Q: The target is an ArnR1-like winged helix-turn-helix domain-containing protein from unclassified Nitrososphaerota.

Target sequence: MVHNNATVTDTLAIILASATGKGVSDKEIMSRTHLSYNYLLRYLTVLFQNVLIEYDESTNLLTTSEKGKRLLVTCKEIRKFIH

Starting antibody Fv: VH: EVQLQESGPSLVKPSQTLSLTCSVTGDSITSGYWSWIRKFPGNKLEYMGYIYSSGRAYYHPSLKSRISITRDTSKNQYYLQLNSVTTEDTATYYCARGVLDYWGQGTSVTVSS VL: DIVLTQSPATLSVTPGDSVSLSCRASQSEEYDVHWYQQKSHESPRLLIKYTSELLSGIPSRFSGSGSGTDFTLSINSVETEDFGMYFCQQNYPYRYTFGGGTKLEIK

The predicted pose of the binder on its target:
Amino acid sequence: MVHNNATVTDTLAIILASATGKGVSDKEIMSRTHLSYNYLLRYLTVLFQNVLIEYDESTNLLTTSEKGKRLLVTCKEIRKFIH
Amino acid sequence: EVQLQESGPSLVKPSQTLSLTCSVTGDSITSGYWSWIRKFPGNKLEYMGYIYSSGRAYYHPSLKSRISITRDTSKNQYYLQLNSVTTEDTATYYCARGVLDYWGQGTSVTVSS
Amino acid sequence: DIVLTQSPATLSVTPGDSVSLSCRASQSEEYDVHWYQQKSHESPRLLIKYTSELLSGIPSRFSGSGSGTDFTLSINSVETEDFGMYFCQQNYPYRYTFGGGTKLEIK
Repeated sequence: MVHNNATVTDTLAIILASATGKGVSDKEIMSRTHLSYNYLLRYLTVLFQNVLIEYDESTNLLTTSEKGKRLLVTCKEIRKFIH
Repeated sequence: EVQLQESGPSLVKPSQTLSLTCSVTGDSITSGYWSWIRKFPGNKLEYMGYIYSSGRAYYHPSLKSRISITRDTSKNQYYLQLNSVTTEDTATYYCARGVLDYWGQGTSVTVSS
Repeated sequence: DIVLTQSPATLSVTPGDSVSLSCRASQSEEYDVHWYQQKSHESPRLLIKYTSELLSGIPSRFSGSGSGTDFTLSINSVETEDFGMYFCQQNYPYRYTFGGGTKLEIK
């Protein structure tokens, strides 16, 4: 399997964007990203490791952290600049 | 290099509280998440829970009524508190970095009257 | 609840034998597992992540495979330093579970 960093970065951004606000379930993220469960868990591991996403055990929802929200804003500004 | 080291009592009486410290060097406990695991006699492992960079902790459902994981970021340490222990809590306790790639050496705890 | 069942509980072999250790998940969803080795008086060591990805520095005689509910750790030509406990772990970043372990011992 061949990965490029742009594809991985895009998938992480989709997950983070999906989980803003009240949060989303892992099943909802699978639906939006078309990821298998094992690949979703790989992305979630990276996001947790970098403090970009949070898990609420009382609701079983994933929410983008404040750090994750700032990263999304920064990525959006960079994309505007490059174009 | 990341290093973790457990410390605390080796003997605790039933009904008391077990308190352990994990001291971390080579990484900041405000980055990622940090775990407690125990190994029972008979070589079974149990993932007990973790503390996240926010200070929020998550616990295995079987333990959530009596477990607490906290931290002191100024000391780069995090802690396990397990209330109302019984002989069934006799185990080797490990701290580990969240993805379980670095483990402490483990500390043996016996619960006995 | 996801339960990981490892079999056999104990596997007695002679150095040079090739062996396979089984880890079975209670649910049929696609999961990955991680594999750990724990030698006597040592902490667990991560060998394989994501079912088949061998960590740097781990001998190539170790390999992992599987999908769905059935996962295997294989050791091709067991060496004396390989004896100890082996654990699988379901990689759910906020709901980690371990299998019951397989003890690999000298015959």

A: All structures and binding effects here are computed, not measured.

Q: The first trial makes VH Tyr33Phe, Tyr52Asn and Ser53Leu, numbering each chain sequentially. Both tyrosines rest against target Phe48. VH Tyr52 also meets target Val51, Ile53 and Glu54 and hydrogen-bonds to the Ile53 backbone, while the serine grazes Val51. Would this be a step backward?

A: Yes, predicted binding worsens, and no reliable pose emerges. Losing a ring and its hydrogen bond may matter, but the mutations cannot be judged separately. The starting design remains the incumbent, the best so far.

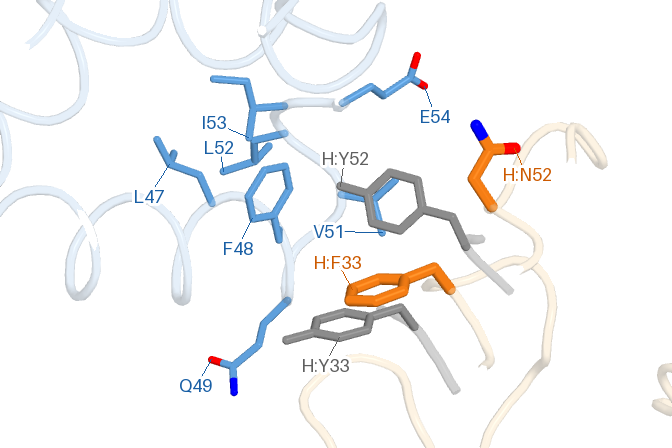
VH Tyr52Asn and Tyr33Phe near target Phe48, Ile53 and Glu54, with old side chains gray, new ones orange and target residues blue. The close-ups each come from a single predicted structure, whose polar contacts are dashed; the text counts only contacts that most of the models share.

Q: VL Pro93 touches target Leu44 and Phe48, while VL Tyr94 meets target Phe48, Tyr55 and Leu62 and hydrogen-bonds to Asp26. Might a VL Pro93Ser and Tyr94Val variant bind more poorly?

A: Yes, poorer binding is expected. Its placement is uncertain, but serine is more polar than proline and valine lacks tyrosine's reach and hydroxyl, so both may suit this largely hydrophobic patch less well.

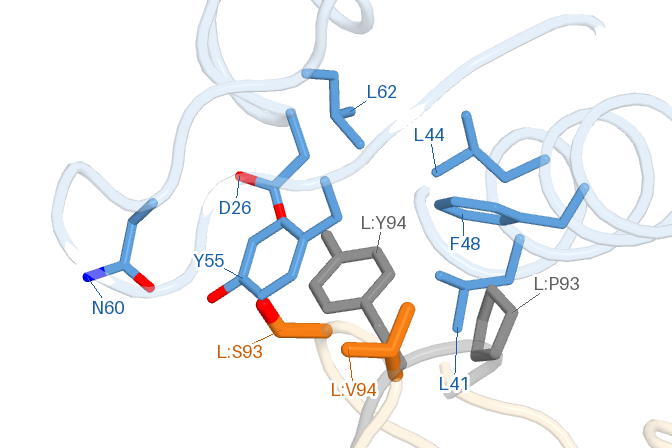
VL Pro93Ser and Tyr94Val overlaid on the earlier pose, near target Asp26, Leu44 and Phe48.

Q: VH Gly98 has no stable contact, and VL Glu29 only brushes target Tyr37. Do VH Gly98Val and VL Glu29Arg loosen the binder's hold?

A: No, the modelled hold becomes firmer, making this the incumbent. The valine lies against target Phe48, while the arginine finds no lasting partner. The pose shifts, shedding some contacts, but VH Tyr33 gains target Val51, Glu54 and a hydrogen bond to the Ile53 backbone. Covering Phe48 plausibly helps, though neither mutation is tested alone.

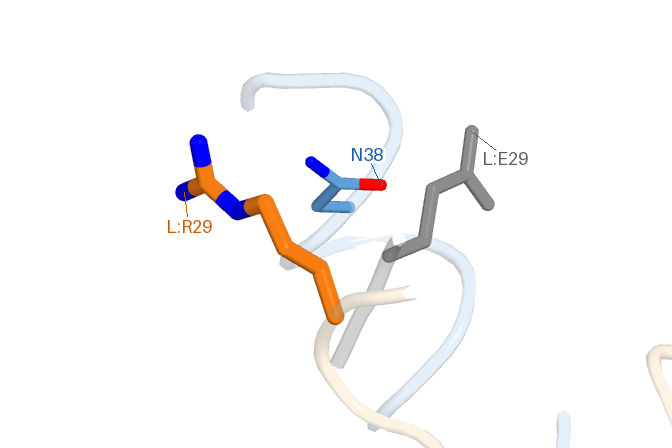
VL Glu29Arg near target Asn38, with the old binder overlaid on the new pose.

Q: VH Tyr33 now spans target Phe48, Val51, Ile53 and Glu54. VH Arg56 forms salt bridges with target Glu54 and Asp56 and a hydrogen bond with Thr63. Would VH Tyr33His with Arg56Val be a setback?

A: Yes, computed binding worsens sharply. There is no dependable structure, but valine cannot pair with those acidic residues, and histidine probably covers less surface.

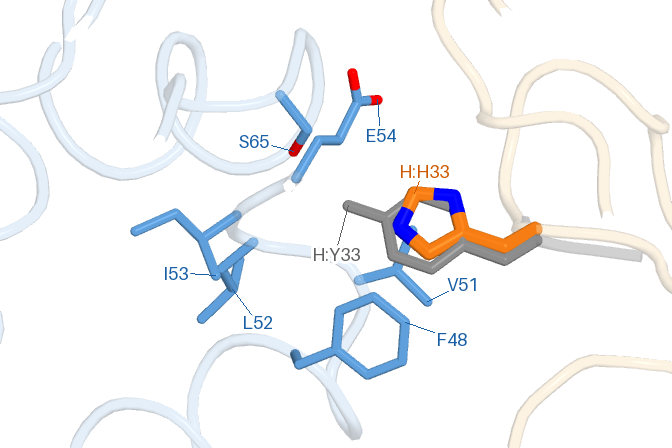
VH Tyr33His beside target Phe48, Val51, Ile53 and Glu54.

Q: VH Ser53 hydrogen-bonds to target Glu54, and VL Glu30 touches target Asn38 and forms a salt bridge with Arg42. Might VH Ser53Tyr with VL Glu30Ser bind less well?

A: Yes, far poorer binding is expected, with the pose unresolved. Crowding by the tyrosine or loss of the salt bridge could be responsible.

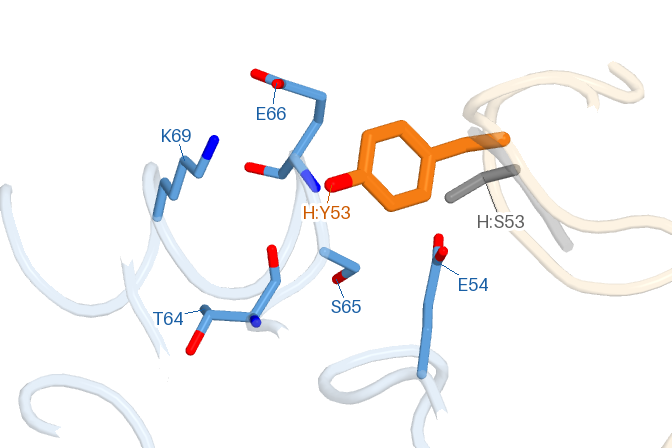
VH Ser53Tyr overlaid on the earlier pose, near target Glu54, Ser65 and Glu66.

Q: Next, VH Tyr33His, at the ring spanning target Phe48 and Glu54, is paired with VL Tyr31His, whose tyrosine touches target Leu41. Is the hold reduced?

A: Yes, the predicted hold is weaker. VH His33 keeps target Val51 and Glu54 but loses Phe48 and the Ile53 backbone bond, and VL His31 makes no consistent contact. The smaller rings seem to fall short of the tyrosines' partners.

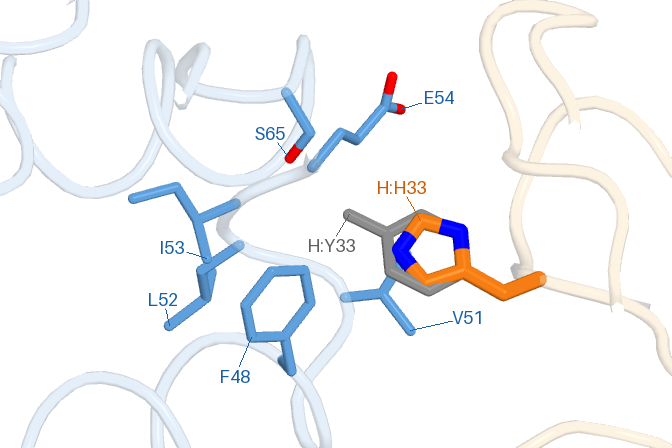
VH Tyr33His with target Phe48, Val51, Ile53 and Glu54.

Q: VH Tyr52 currently lies against target Phe48, Glu54 and Tyr55, hydrogen-bonding to the Tyr55 backbone. Would VH Tyr52Val alone be a step backward?

A: No, it is a large predicted step forward and becomes the incumbent. Valine touches only target Glu54, and the binder resettles. VH Tyr50 takes over the bond to the target Tyr55 backbone, VH Tyr58 bonds to target Glu54, and VH Tyr33 presses against target Ile53. VH Ser53 and Ser54 give up their bonds to target Glu54. The smaller residue probably lets the surrounding tyrosines seat better.

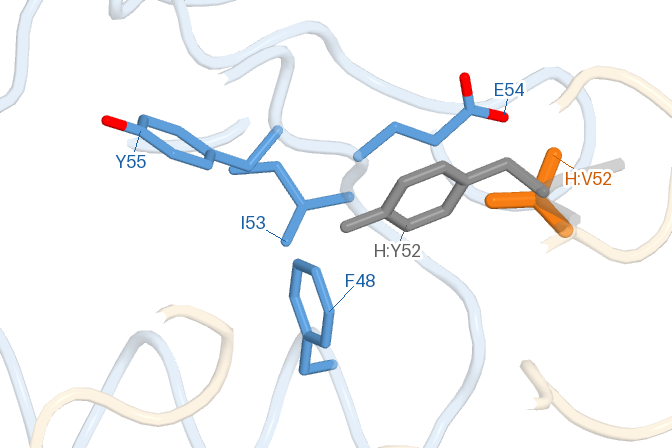
VH Tyr52Val near target Phe48, Ile53, Glu54 and Tyr55.

Q: Now come VH Tyr33His, VH Tyr58Lys and VL Tyr50Phe. On the target, the first tyrosine covers the Phe48 and Ile53 patch, the second lines Glu54, Tyr55 and Asp56, and the third meets Arg42. Might binding suffer?

A: Yes, it is expected to be much poorer. No trustworthy pose shows why, although replacing two tyrosines along the target's strand is a plausible cause.

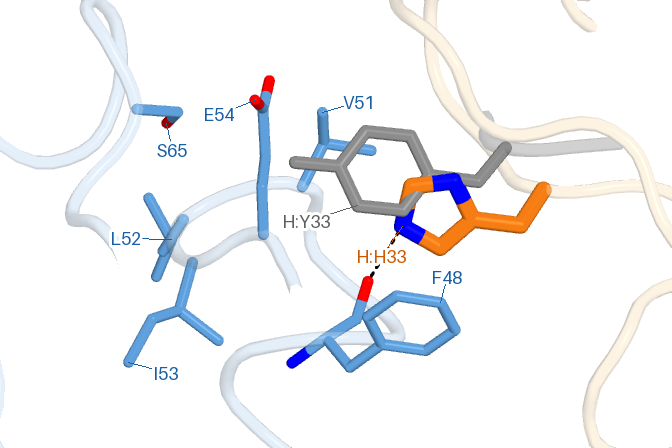
VH Tyr33His among target Phe48, Val51, Ile53 and Glu54.

Q: VH Ser53 just grazes target Val51, while VH Tyr58 lines that strand and bonds to target Glu54. Do VH Ser53Asp and Tyr58Val weaken the hold?

A: Yes, the computed hold is greatly reduced, and the new contacts are unclear. Valine cannot supply the tyrosine's hydrogen bond, and aspartate may be repelled by target Glu54.

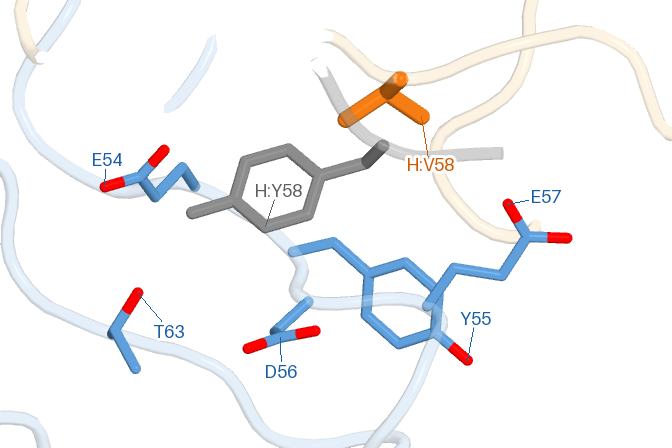
VH Tyr58Val near target Glu54, Tyr55, Asp56 and Glu57.

Q: VH Tyr33 still contacts target Phe48, Val51, Ile53 and Glu54. Would VH Tyr33Arg by itself set the binder back?

A: Yes, predicted binding falls steeply, this time from a single mutation. The pose is uncertain, but a flexible, charged side chain likely cannot replace a ring that covers hydrophobic residues while bonding to the backbone.

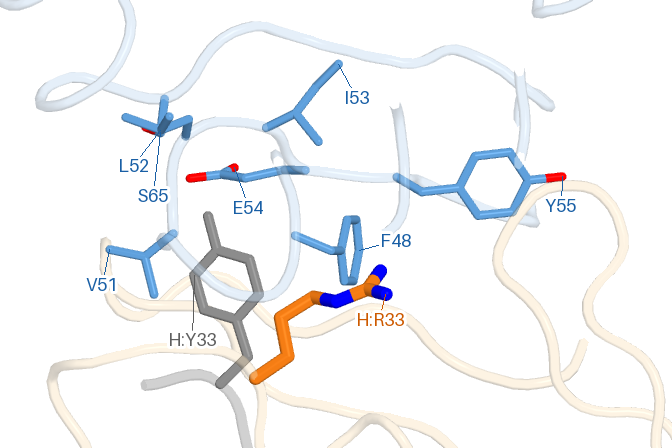
VH Tyr33Arg overlaid on the earlier pose, near target Phe48, Ile53 and Glu54.

Q: VH Tyr58 runs along target Glu54 to Asp56, and VL Glu30 shares a backbone-to-backbone hydrogen bond with target Asn38. Might VH Tyr58Trp with VL Glu30Tyr bind more poorly?

A: Yes, much poorer binding is expected. VL Tyr30 rests on target Asn38, but the tryptophan only skims target Glu57, and VH Tyr50 loses its bond to target Tyr55. The larger ring may not fit along the strand.

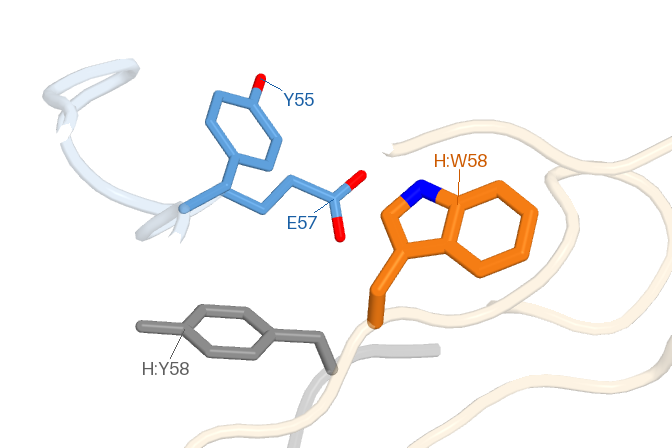
VH Tyr58Trp near target Tyr55 and Glu57, with the old binder overlaid on the new pose.

Q: The next trial makes VL Glu30Ser, Tyr92Arg and Arg95Leu. The glutamate's backbone bonds to target Asn38. The tyrosine bonds to target Asp26 and Tyr37 and touches Leu41. The arginine bonds to target Tyr55 and Asn60 and pairs with Glu57. Does the hold loosen?

A: No, the modelled hold firms up, and all three enter the incumbent. VL Arg92 forms a salt bridge with target Asp26 and lies against Tyr37. VL Ser30 keeps a backbone bond to target Asn38, while VL Leu95 hardly reaches the target. VL Tyr50 also gains target Leu41 and a hydrogen bond to Thr45. These gains may outweigh the lost bonds, but no single mutation can be credited.

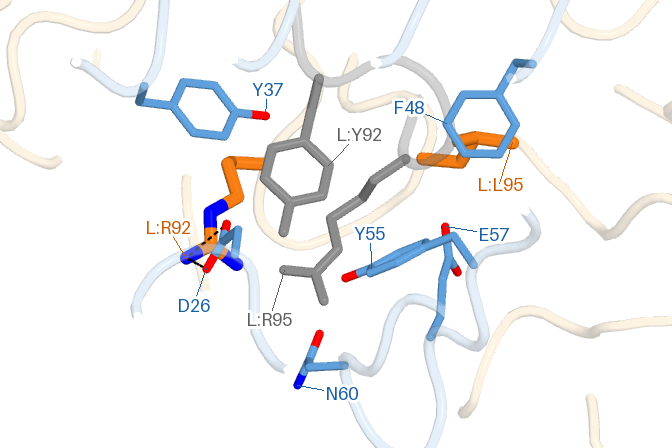
VL Tyr92Arg and Arg95Leu near target Asp26, Tyr37, Tyr55 and Glu57, with the old binder overlaid on the new pose.

Q: VH Ser31 lightly touches target Gln49 and Val51, and VH Tyr58 still lines target Glu54 to Asp56. Would VH Ser31Ala with Tyr58Asn be a step backward?

A: Yes, predicted binding worsens greatly. The alanine brushes target Val51, and the asparagine bonds to the target backbone at Tyr55 and Glu57, but VH Tyr50 loses its own bond there. New hydrogen bonds apparently do not make up for the ring's packing.

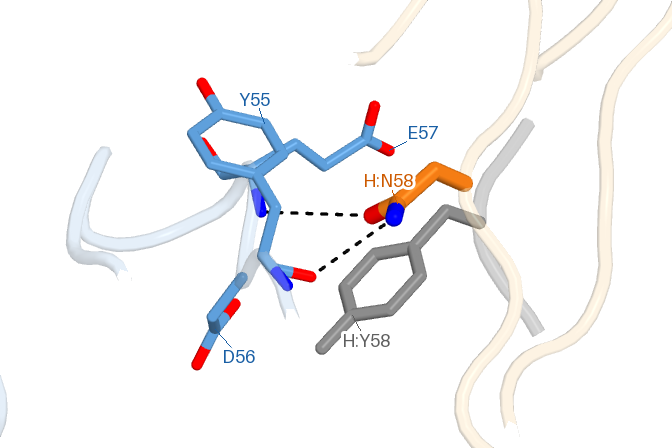
VH Tyr58Asn near target Tyr55, Asp56 and Glu57, with the old binder overlaid on the new pose.

Q: VL Asp32 sits against target Asn38, hydrogen-bonding through both backbone and side chain. Might VL Asp32His bind less well?

A: Yes, far weaker binding is expected. Histidine scarcely contacts Asn38, VL Tyr50 loses target Leu41, and VL Asn91 loses its backbone bond to target Tyr37. The aspartate seems to position neighboring loops against this helix.

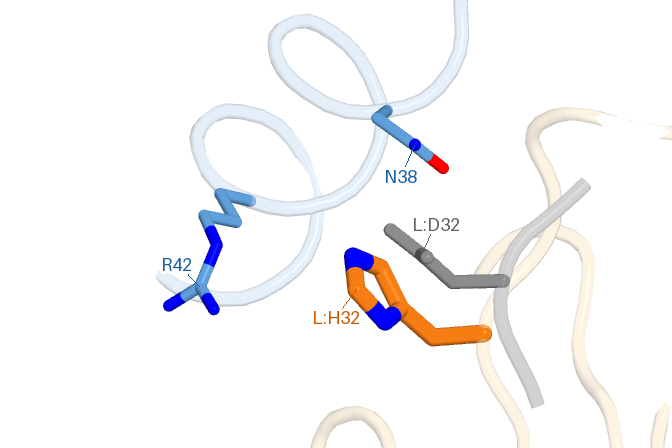
VL Asp32His beside target Asn38 and Arg42.

Q: VL Leu95 only skims target Tyr55 and Glu57. Does VL Leu95Glu reduce the hold?

A: Yes, the computed hold is reduced. Glutamate gains packing and a hydrogen bond with target Tyr55, but puts a negative charge beside Glu57. That repulsion, with contacts lost at target Asn38 and elsewhere, probably outweighs the gain.

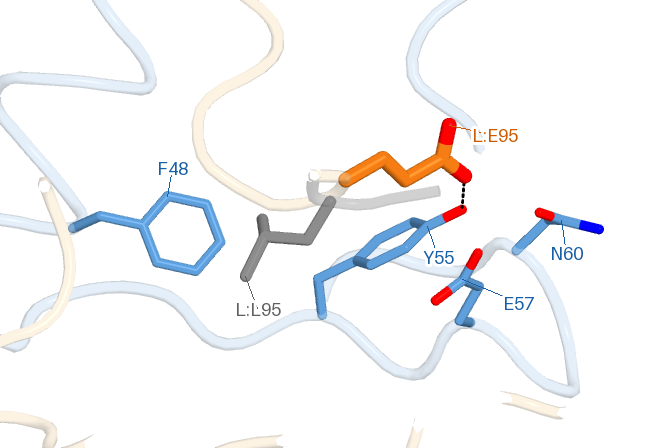
VL Leu95Glu near target Tyr55, Glu57 and Asn60.

Q: Would VH Tyr33Thr with VL Leu95Pro be a setback? They replace the ring over target Phe48 and Ile53 and the leucine skimming target Tyr55 and Glu57.

A: Yes, a large one in predicted binding, with no convincing pose. Threonine is probably too short to do the tyrosine's job, and proline may also distort its loop.

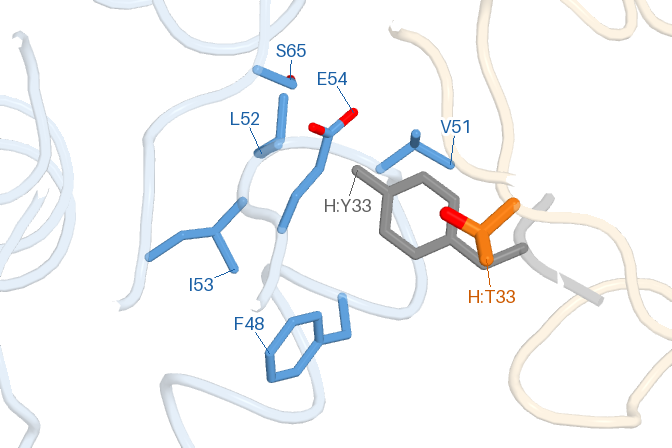
VH Tyr33Thr near target Phe48, Val51, Ile53 and Glu54.

Q: VL Asp32Asn keeps the shape of the residue bonded to target Asn38 but removes its charge. Might it bind more poorly?

A: Yes, much poorer binding is expected. Asparagine still hydrogen-bonds to Asn38, but the backbone bond and packing disappear, as do the same neighboring contacts lost with histidine. Together, these trials suggest that the charge matters, perhaps because target Arg42 is nearby.

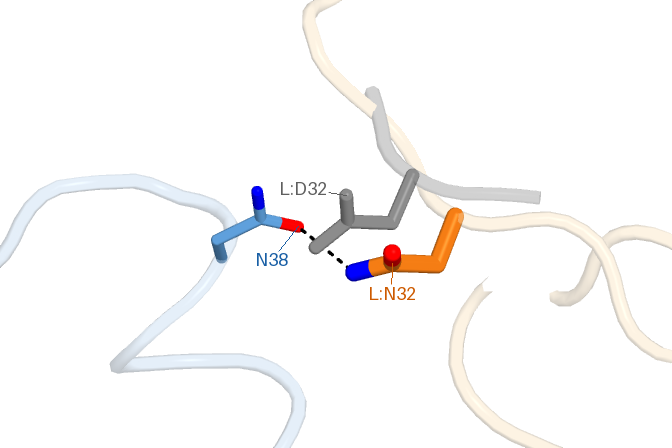
VL Asp32Asn beside target Asn38.

Q: VH Ser53 and Tyr59 make only glancing contact with target Val51 and Glu57, respectively. Do VH Ser53Arg and Tyr59Arg weaken the hold?

A: Yes, the modelled hold is far weaker. VH Arg59 gains a salt bridge with target Glu57, and VH Arg53 grazes target Glu54. However, VH Tyr33 loses its packing on that Glu54, and VH Tyr50 and Tyr58 lose their hydrogen bonds to the strand. Disturbing the tyrosines likely costs more than the charge pair returns.

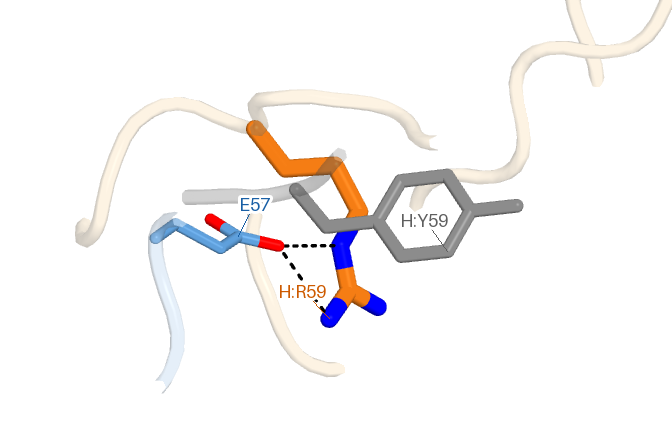
VH Tyr59Arg beside target Glu57.

Q: Which design is best overall?

A: The incumbent carrying VH Tyr52Val and Gly98Val with VL Glu29Arg, Glu30Ser, Tyr92Arg and Arg95Leu. It is predicted to bind far better than the start, with a confidently modelled interface.

Final sequence: VH: EVQLQESGPSLVKPSQTLSLTCSVTGDSITSGYWSWIRKFPGNKLEYMGYIVSSGRAYYHPSLKSRISITRDTSKNQYYLQLNSVTTEDTATYYCARVVLDYWGQGTSVTVSS VL: DIVLTQSPATLSVTPGDSVSLSCRASQSRSYDVHWYQQKSHESPRLLIKYTSELLSGIPSRFSGSGSGTDFTLSINSVETEDFGMYFCQQNRPYLYTFGGGTKLEIK

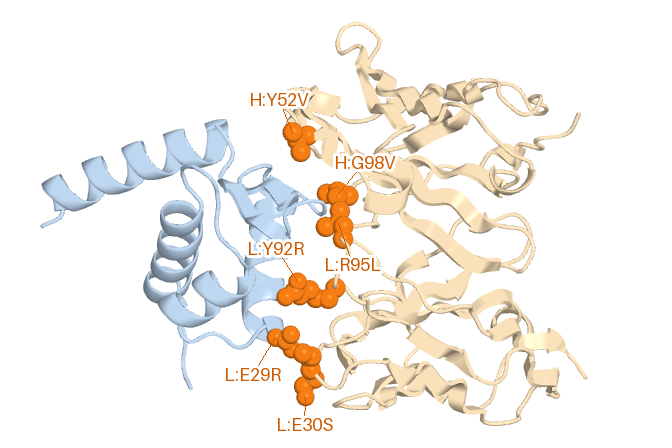
The final complex, with the target pale blue, the binder pale orange and side chains that differ from the start as orange spheres.

Q: What does this target want from a binder?

A: The predictions favor tyrosines along the target's Ile53 to Asp56 strand. VH Tyr33 covers target Phe48 and Val51 and bonds to the Ile53 backbone, VH Tyr50 bonds to the target Tyr55 backbone, and VH Tyr58 engages target Glu54. A compact valine at VH position 52 appears to give them room.

On the helix, they favor VL Asp32 against target Asn38, with VL Tyr50 and Glu53 meeting target Arg42. VL Arg92 complements target Asp26, though its benefit, like that of VH Val98, appears only alongside other mutations.

They disfavor replacing VH Tyr33, VH Tyr58 or VL Asp32, even with similar residues, although the VH Tyr58 evidence comes from combined mutations. They also argue against placing an acidic side chain beside target Glu57, or gaining a polar contact at the expense of the tyrosines' fit.